Mutating an antibody Fv against a deazaflavin-dependent oxidoreductase

The target is a nitroreductase family deazaflavin-dependent oxidoreductase from Anaerolineae.

Target sequence, whose residues appear without a prefix: MEDRSEIPFLYLTTTGWKSGQPHQIEIWFTALEDCFYIIAERGEKTHWVQNVRRQPAITFRVGEQMFKGTARMVEAEQEPQLHRQIQALSEAKYGWGDGLVVELKPKQKV

Starting Fv, with heavy (H:) and light (L:) chains each numbered sequentially: VH: QVQLVQSGAEVKKPGSSVKVSCKASGGTYSKYTISWVRQAPGQGLEWMGGIIMVSGTTNYAQKFQGRVTITADESTSTAYMELSSLRSEDTAVYYCARKGSERDSYDDDDDSYSVIWGQGTTVTVSS VL: QSALTQPASVSASPGQSITISCTGTSSDSRIMNYLSWYQQHPGKAPKLLIFDASTRASGVSHRFSGSKSGNTASLTISGLQAEDEADYYCSSYLSVNRAVFGTGTKVTVL

Predicted starting complex, target first:
Amino acid sequence: MEDRSEIPFLYLTTTGWKSGQPHQIEIWFTALEDCFYIIAERGEKTHWVQNVRRQPAITFRVGEQMFKGTARMVEAEQEPQLHRQIQALSEAKYGWGDGLVVELKPKQKV
Amino acid sequence: QVQLVQSGAEVKKPGSSVKVSCKASGGTYSKYTISWVRQAPGQGLEWMGGIIMVSGTTNYAQKFQGRVTITADESTSTAYMELSSLRSEDTAVYYCARKGSERDSYDDDDDSYSVIWGQGTTVTVSS
Amino acid sequence: QSALTQPASVSASPGQSITISCTGTSSDSRIMNYLSWYQQHPGKAPKLLIFDASTRASGVSHRFSGSKSGNTASLTISGLQAEDEADYYCSSYLSVNRAVFGTGTKVTVL
């Protein structure tokens, strides 16, 4: 089994909600079970967060594997246990975890 | 906009140590890594080591393992690189470089969307 | 440090196109996953041109393009200009805080 703690970056492609153009980002990430999680340090001000809210259908790459999937926000008030787990995973991997948590759920390998 | 300002040039004798600082200022992102990269006269870029600023977690190139120590003071946004047991072949320009926790290919106002380099610190080792 | 190998030099006349190769010599295929290209003029710090093999950094001329196939990445400079005379390095991340630089290529504009 490949140790995903050694993979440093996830590459997310969103659809620009005004422009319709693809936005690719490189970002720190964690994995839990079948999903991947990214954290926005700048929260709602972040352009890719705004894109995901408007169009949650996304593609992303981890290592050499591309996925099609969906993005959703993970809110501490609604899912406190999951939110705490993701923050702890990011804290362990990168030393930080207290930003806006976004779940990337794969639906199809590409 | 983020700037990395390094400490000034140093002249050192063989067998001594040098400690170079790299202070980040400006910008809106606070989560990043710092790499230390050196370049001897007429030579290529050589990665020495890196640090995750917020955690202090380091990695070093094998060539420098045991001689290099990289530390971070997150409260002042400053990284340090100390190279010990200096030799004449350690004469080089030493750069720090910052890479943020995220970067976006499509953003107008973005101090996290490039690797930012310090101005370099010349270290001369001579007897 | 020869995990990423580049030709020592490449030259061409103004207006021509050149391609600089960067070949991974490690059996670890991950060395090619997080490829960047840097330009360095004499006496100056390097400047990022390309990340993730093909994504142009903000403000970089469209004359620069990158691609990757297998264990070889390529930087192409079209419409060569005198200001393109510089050293060029590929670089890759092996983890979030571990990287490697290629051997470097001197570009001469004839």

All structures and binding effects described here are computed rather than measured.

Round 1 mutates L:Asp52 to Phe and L:Val96 to Leu, and predicted affinity falls sharply from that of the starting design. Phe stays against Tyr11 but cannot replace the aspartate's hydrogen bond to Gln24 or its salt bridge with Arg61. Leu keeps the valine's contacts with Trp28 and Tyr94 and adds Pro8. The lost polar bonds are the likelier cause, though the mutations are not tested separately.

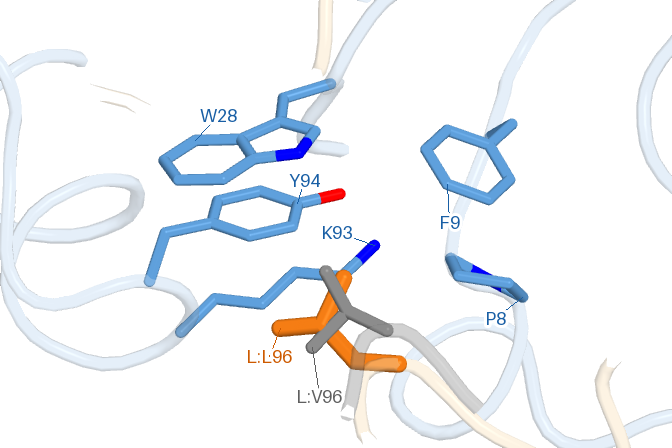
L:Val96 to Leu, with the old side chain gray, the new one orange, and target residues Pro8, Trp28 and Tyr94 in blue. Each close-up shows one of several predicted models, with close polar atoms joined by dashes; only those that persist from model to model count as bonds in the text.

In round 2, H:Val54 to Ile with L:Tyr93 to Phe is predicted to be tolerated, without benefit. H:54 trades its contact with Gly95 for Trp96, while Phe lies against Phe9 as Tyr does, suggesting that the hydroxyl is dispensable. Neither mutation is kept.

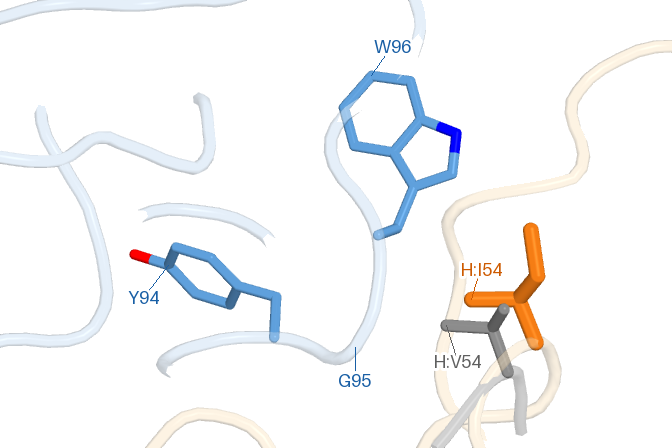
H:Val54 to Ile beside Tyr94, Gly95 and Trp96.

H:Tyr29 to Pro, in round 3, is predicted to diminish binding. The tyrosine rests against Glu41 and Arg42, whereas proline only grazes Glu41. H:Thr28 also leaves Arg42 and H:Ser30 loses a hydrogen bond to Glu41, so proline may disturb this whole stretch of CDR-H1. The starting design stands.

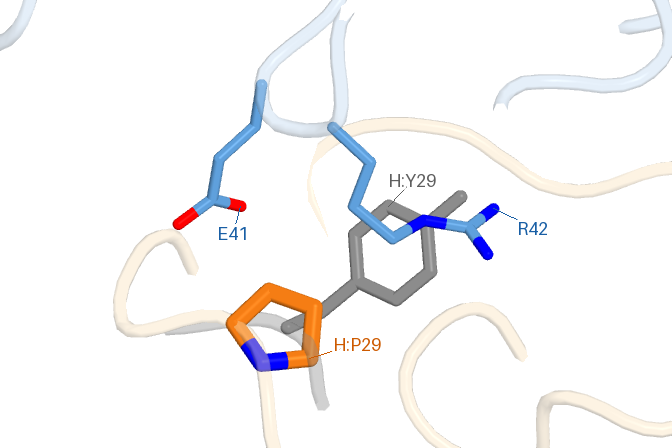
H:Tyr29 to Pro near Glu41 and Arg42.

Round 4 mutates H:Arg103 to Ile, and the modelled interface improves. The salt bridge with Glu26 disappears, but Ile still lies against that residue and keeps the backbone hydrogen bond to it. Glu26 belongs to a target strand, and a beta-branched side chain may favor the extended shape that CDR-H3 needs to pair with it. Elsewhere, H:Asp110 gains a salt bridge with Arg42. This becomes the best design so far.

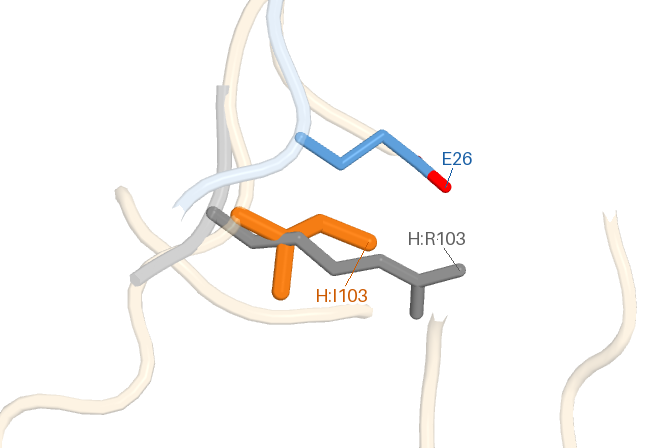
H:Arg103 to Ile next to Glu26.

Round 5 combines H:Lys31 to Tyr with H:Glu102 to Ile, leaving predicted affinity about level. Tyr adds Trp28 to the lysine's contacts with Glu41 and Trp96. Ile gives up the glutamate's hydrogen bond to Trp48 but meets Ile25 as well as Ile27. New nonpolar contact may offset lost polar bonds, and the pair is set aside.

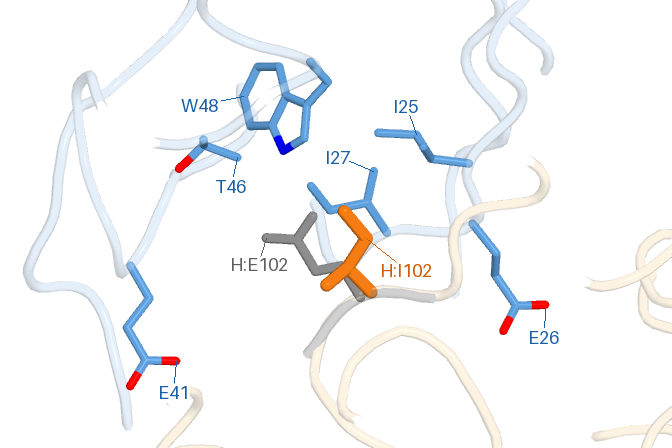
H:Glu102 to Ile among Ile25, Ile27 and Trp48.

H:Val54 to Leu and L:Thr55 to His are computed to be neutral in round 6. Leu reaches Trp96 in addition to Gly95, while His stays against Gln24 without the threonine's hydrogen bond. Both sites appear to allow some variation, and neither mutation is retained.

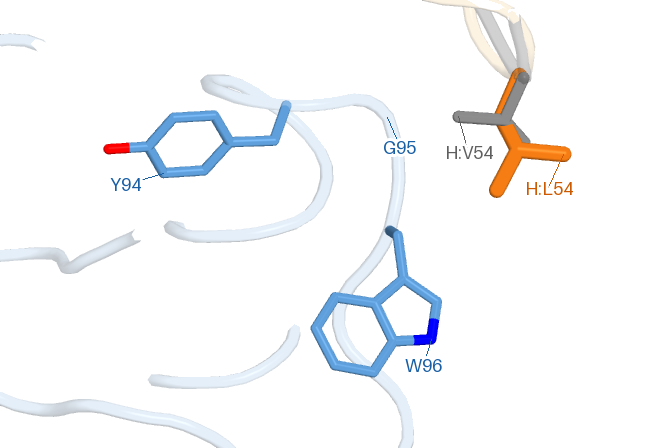
H:Val54 to Leu beside Tyr94, Gly95 and Trp96.

Round 7 mutates H:Asp104 to Ile and H:Tyr106 to Ile, with no appreciable change in predicted binding. H:104 still contacts Ile25, and H:106 still contacts His23 and His47. More hydrophobic side chains find no new partners here and are not kept.

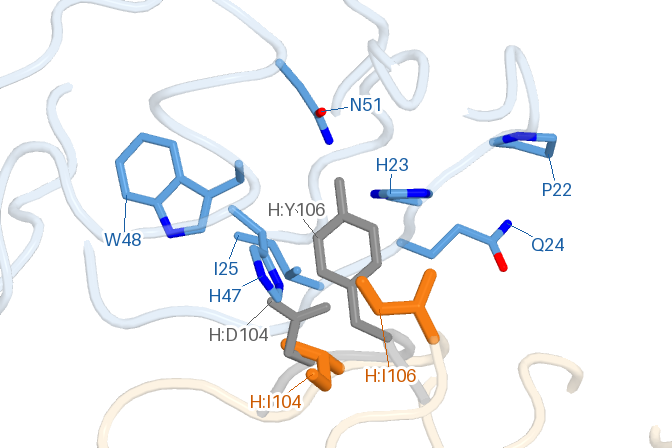
H:Asp104 to Ile and H:Tyr106 to Ile near His23, Ile25 and His47.

In round 8, H:Glu102 to Arg is computed to be unfavorable. The glutamate touches Ile27 and hydrogen bonds to Trp48, but Arg finds no lasting partner. The binder shifts, and the backbone bonds from H:Ser101 to Trp28 and H:Ile103 to Glu26 break. A long cation, unable to accept a hydrogen bond from tryptophan, probably fits this site poorly. Glu stays.

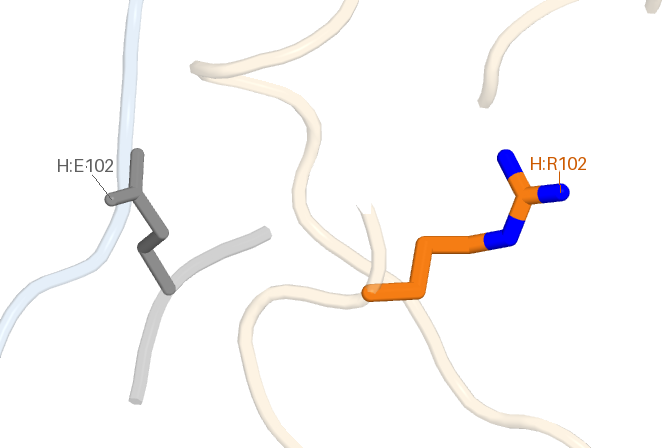
H:Glu102 to Arg, with the old binder laid onto the new pose and no target residue near enough to draw.

Predicted affinity holds steady when round 9 mutates L:Ser26 to Asn and L:Ser27 to Val. Neither CDR-L1 position engages the target consistently before or after, which probably explains the indifference. The serines remain.

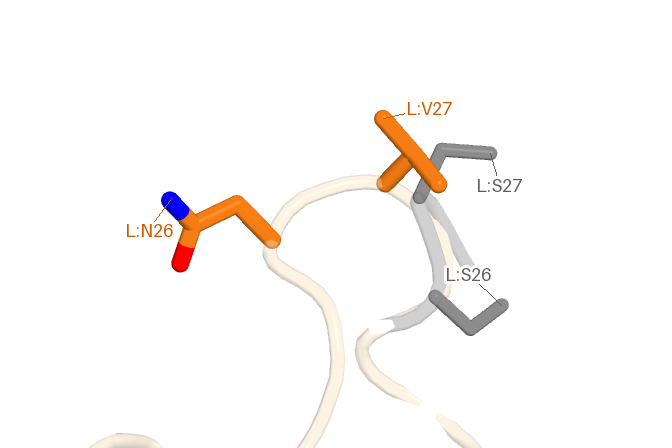
L:Ser26 to Asn and L:Ser27 to Val, with the old binder laid onto the new pose and no target residue near enough to draw.

Round 10 pairs H:Thr33 to Asn with H:Tyr113 to Arg and is predicted to be tolerated. H:33 stays at the fringe near Trp28, while Arg only brushes the like-charged Arg42, against which the tyrosine rests. Elsewhere, L:Asp52 gains a hydrogen bond to Gln24 and H:Asp110 loses its salt bridge, changes that may cancel. The pair is dropped.

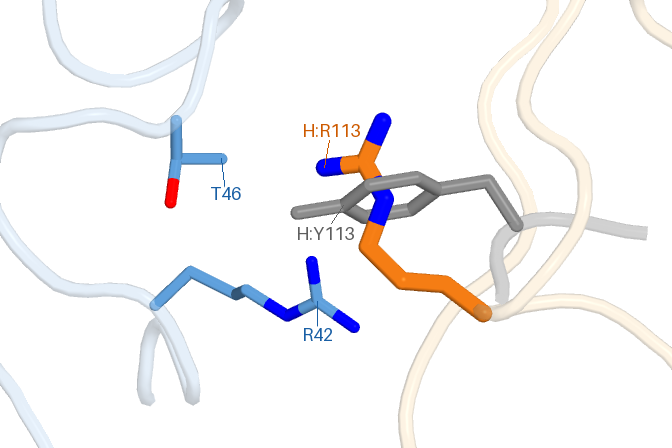
H:Tyr113 to Arg near Arg42 and Thr46.

H:Tyr106 to Trp, in round 11, leaves the modelled interface about as good as before and is not adopted. The larger ring keeps His23 but loses His47. Together with round 7, this suggests that the position accepts varied bulky side chains.

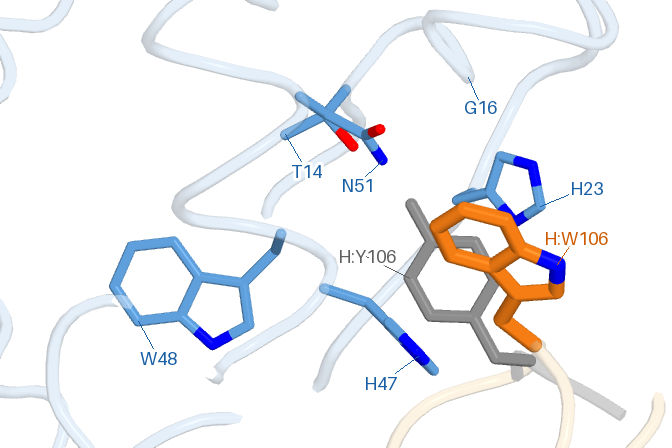
H:Tyr106 to Trp near His23, His47 and Trp48.

Round 12 mutates H:Ser101 to Pro and L:Arg30 to Pro, which together are predicted to boost binding. H:Pro101 preserves the serine's backbone hydrogen bond and contact with Trp28 and also reaches Trp96. Its ring plausibly suits these aromatic surfaces while stiffening the loop. L:30 has no sustained target contact in either form, though an indirect contribution cannot be excluded. Both prolines join H:Ile103 in the best design so far.

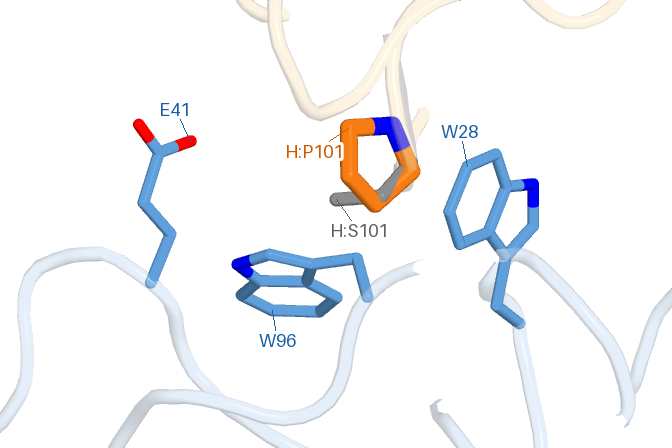
H:Ser101 to Pro beside Trp28, Glu41 and Trp96.

With L:Tyr34 to Leu and L:Val96 to Ala in round 13, the modelled interface deteriorates severely. Leu keeps Pro8 and Tyr11 and even adds Phe9, while Ala keeps Tyr94 but loses Pro8. These contacts hardly explain so large a drop, although smaller side chains may fill the space less snugly. Both are discarded.

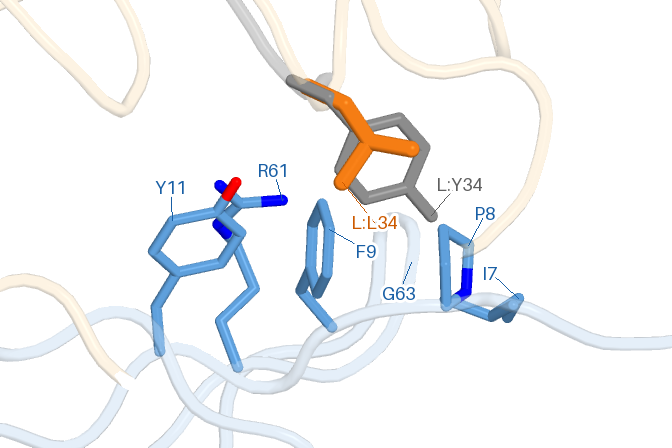
L:Tyr34 to Leu among Pro8, Phe9 and Tyr11.

Round 14 repeats L:Tyr34 to Leu, now with L:Phe51 to His, and is predicted to be highly damaging. Leu again retains Pro8 and Tyr11. The framework phenylalanine covers Gln24, Ile25 and Glu26, whereas the smaller, more polar His merely skims Glu26. Two large losses sharing L:Leu34 cast suspicion on it, but each has a second possible cause. Neither mutation is kept.

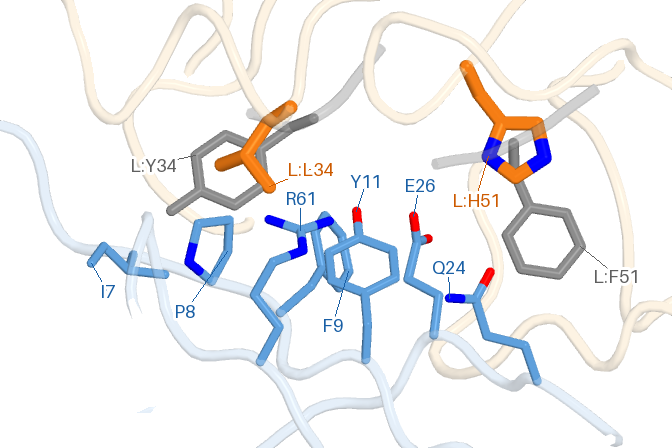
L:Tyr34 to Leu and L:Phe51 to His with Pro8, Tyr11, Gln24 and Glu26.

In round 15, H:Gly100 to Leu and H:Asp104 to Gln are predicted to diminish binding greatly. Gln preserves the aspartate's hydrogen bond to His23 and its contact with Ile25. Leu loses the glycine's light touch on Trp28, and neighboring H:Pro101 leaves Trp96. The loop may need glycine's small size or backbone freedom, though the pair cannot establish this. Both are rejected.

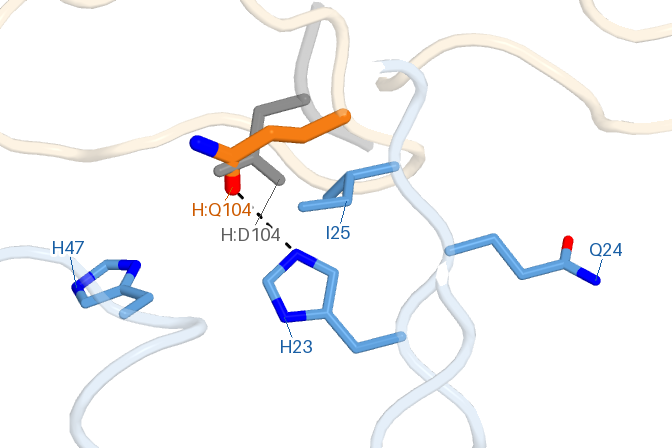
H:Asp104 to Gln near His23, Gln24 and Ile25.

Round 16 mutates H:Ser105 to Pro and H:Tyr113 to Pro, and predicted affinity rises. The direct contacts do not explain it: H:105 loses its hydrogen bonds to the Gln24 backbone, and H:113 loses faint contacts with Arg42 and Thr46. However, H:Tyr106 now meets Gln24 and bonds to His47 through its backbone, and H:Asp107 forms a salt bridge with Arg42. One or both prolines may hold CDR-H3 in a better-fitting shape. Both enter the best design so far.

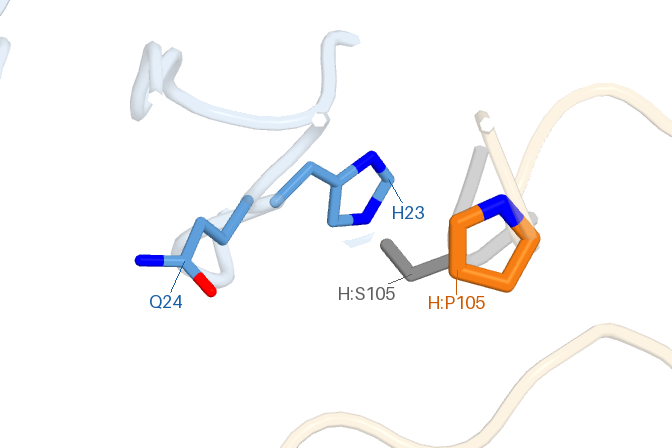
H:Ser105 to Pro beside His23 and Gln24.

H:Tyr29 to Phe with H:Glu102 to Lys, in round 17, is computed to be strongly unfavorable. H:29 now makes no stable target contact with either ring. Lys abandons Ile27 and Trp48 for Glu26, the binder shifts, and H:Tyr32 loses Trp28, Glu41 and Trp96. The resemblance to round 8 points to positive charge at H:102 as the likely problem. The pair is discarded.

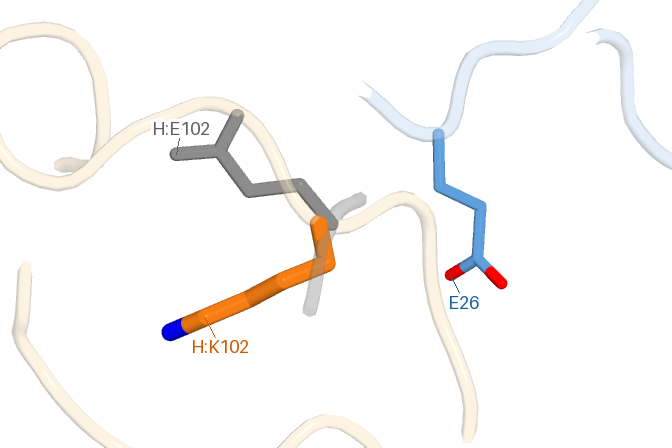
H:Glu102 to Lys near Glu26, with the old binder laid onto the new pose.

The best design overall comes from round 16 and carries H:Ser101 to Pro, H:Arg103 to Ile, H:Ser105 to Pro, H:Tyr113 to Pro and L:Arg30 to Pro. It is predicted to bind far better than the starting Fv, with a confidently modelled interface.

Final sequence: VH: QVQLVQSGAEVKKPGSSVKVSCKASGGTYSKYTISWVRQAPGQGLEWMGGIIMVSGTTNYAQKFQGRVTITADESTSTAYMELSSLRSEDTAVYYCARKGPEIDPYDDDDDSPSVIWGQGTTVTVSS VL: QSALTQPASVSASPGQSITISCTGTSSDSPIMNYLSWYQQHPGKAPKLLIFDASTRASGVSHRFSGSKSGNTASLTISGLQAEDEADYYCSSYLSVNRAVFGTGTKVTVL

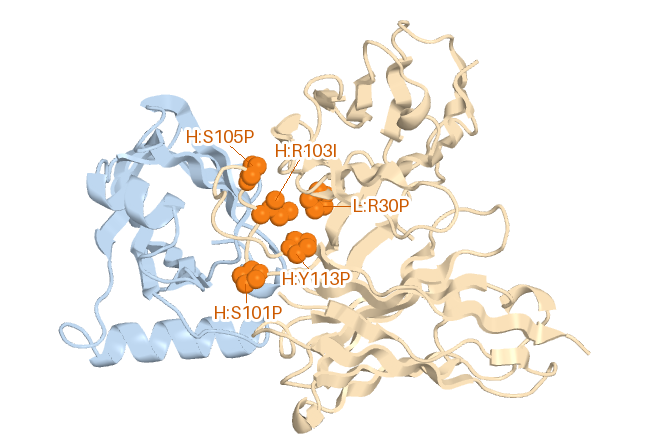
The final complex, with the target pale blue, the binder pale orange and the mutated side chains as orange spheres.

The predictions favor a CDR-H3 that runs along the target from His23 to Trp28, with backbone hydrogen bonds from H:101 to Trp28 and H:103 to Glu26. Ile in place of Arg at H:103 is the only gain traced to a single mutation. The other gains come from proline pairs, suggesting that loop shape matters more than added bulk. The favored loop also keeps Gly at H:100, Glu at H:102 facing Trp48, and Lys at H:99 and Asp at H:107 for salt bridges with Glu26 and Arg42, respectively.

Around that loop, the predictions favor keeping aromatic side chains: H:Tyr32 against Trp28 and Trp96, L:Tyr34 and L:Tyr93 against Pro8 and Phe9, and L:Phe51 over Ile25 and Glu26. They also favor an acidic L:52 facing Gln24 and Arg61, and Val at L:96 beside Tyr94. The substitutions tried at H:54, H:106, L:26 and L:27 offer little. The clearest things to avoid are a basic residue at H:102 and, in the starting context, proline at H:29. On the evidence of paired mutations only, it is also risky to enlarge H:Gly100, resize L:Val96, or replace L:Tyr34, L:Phe51 or L:Asp52.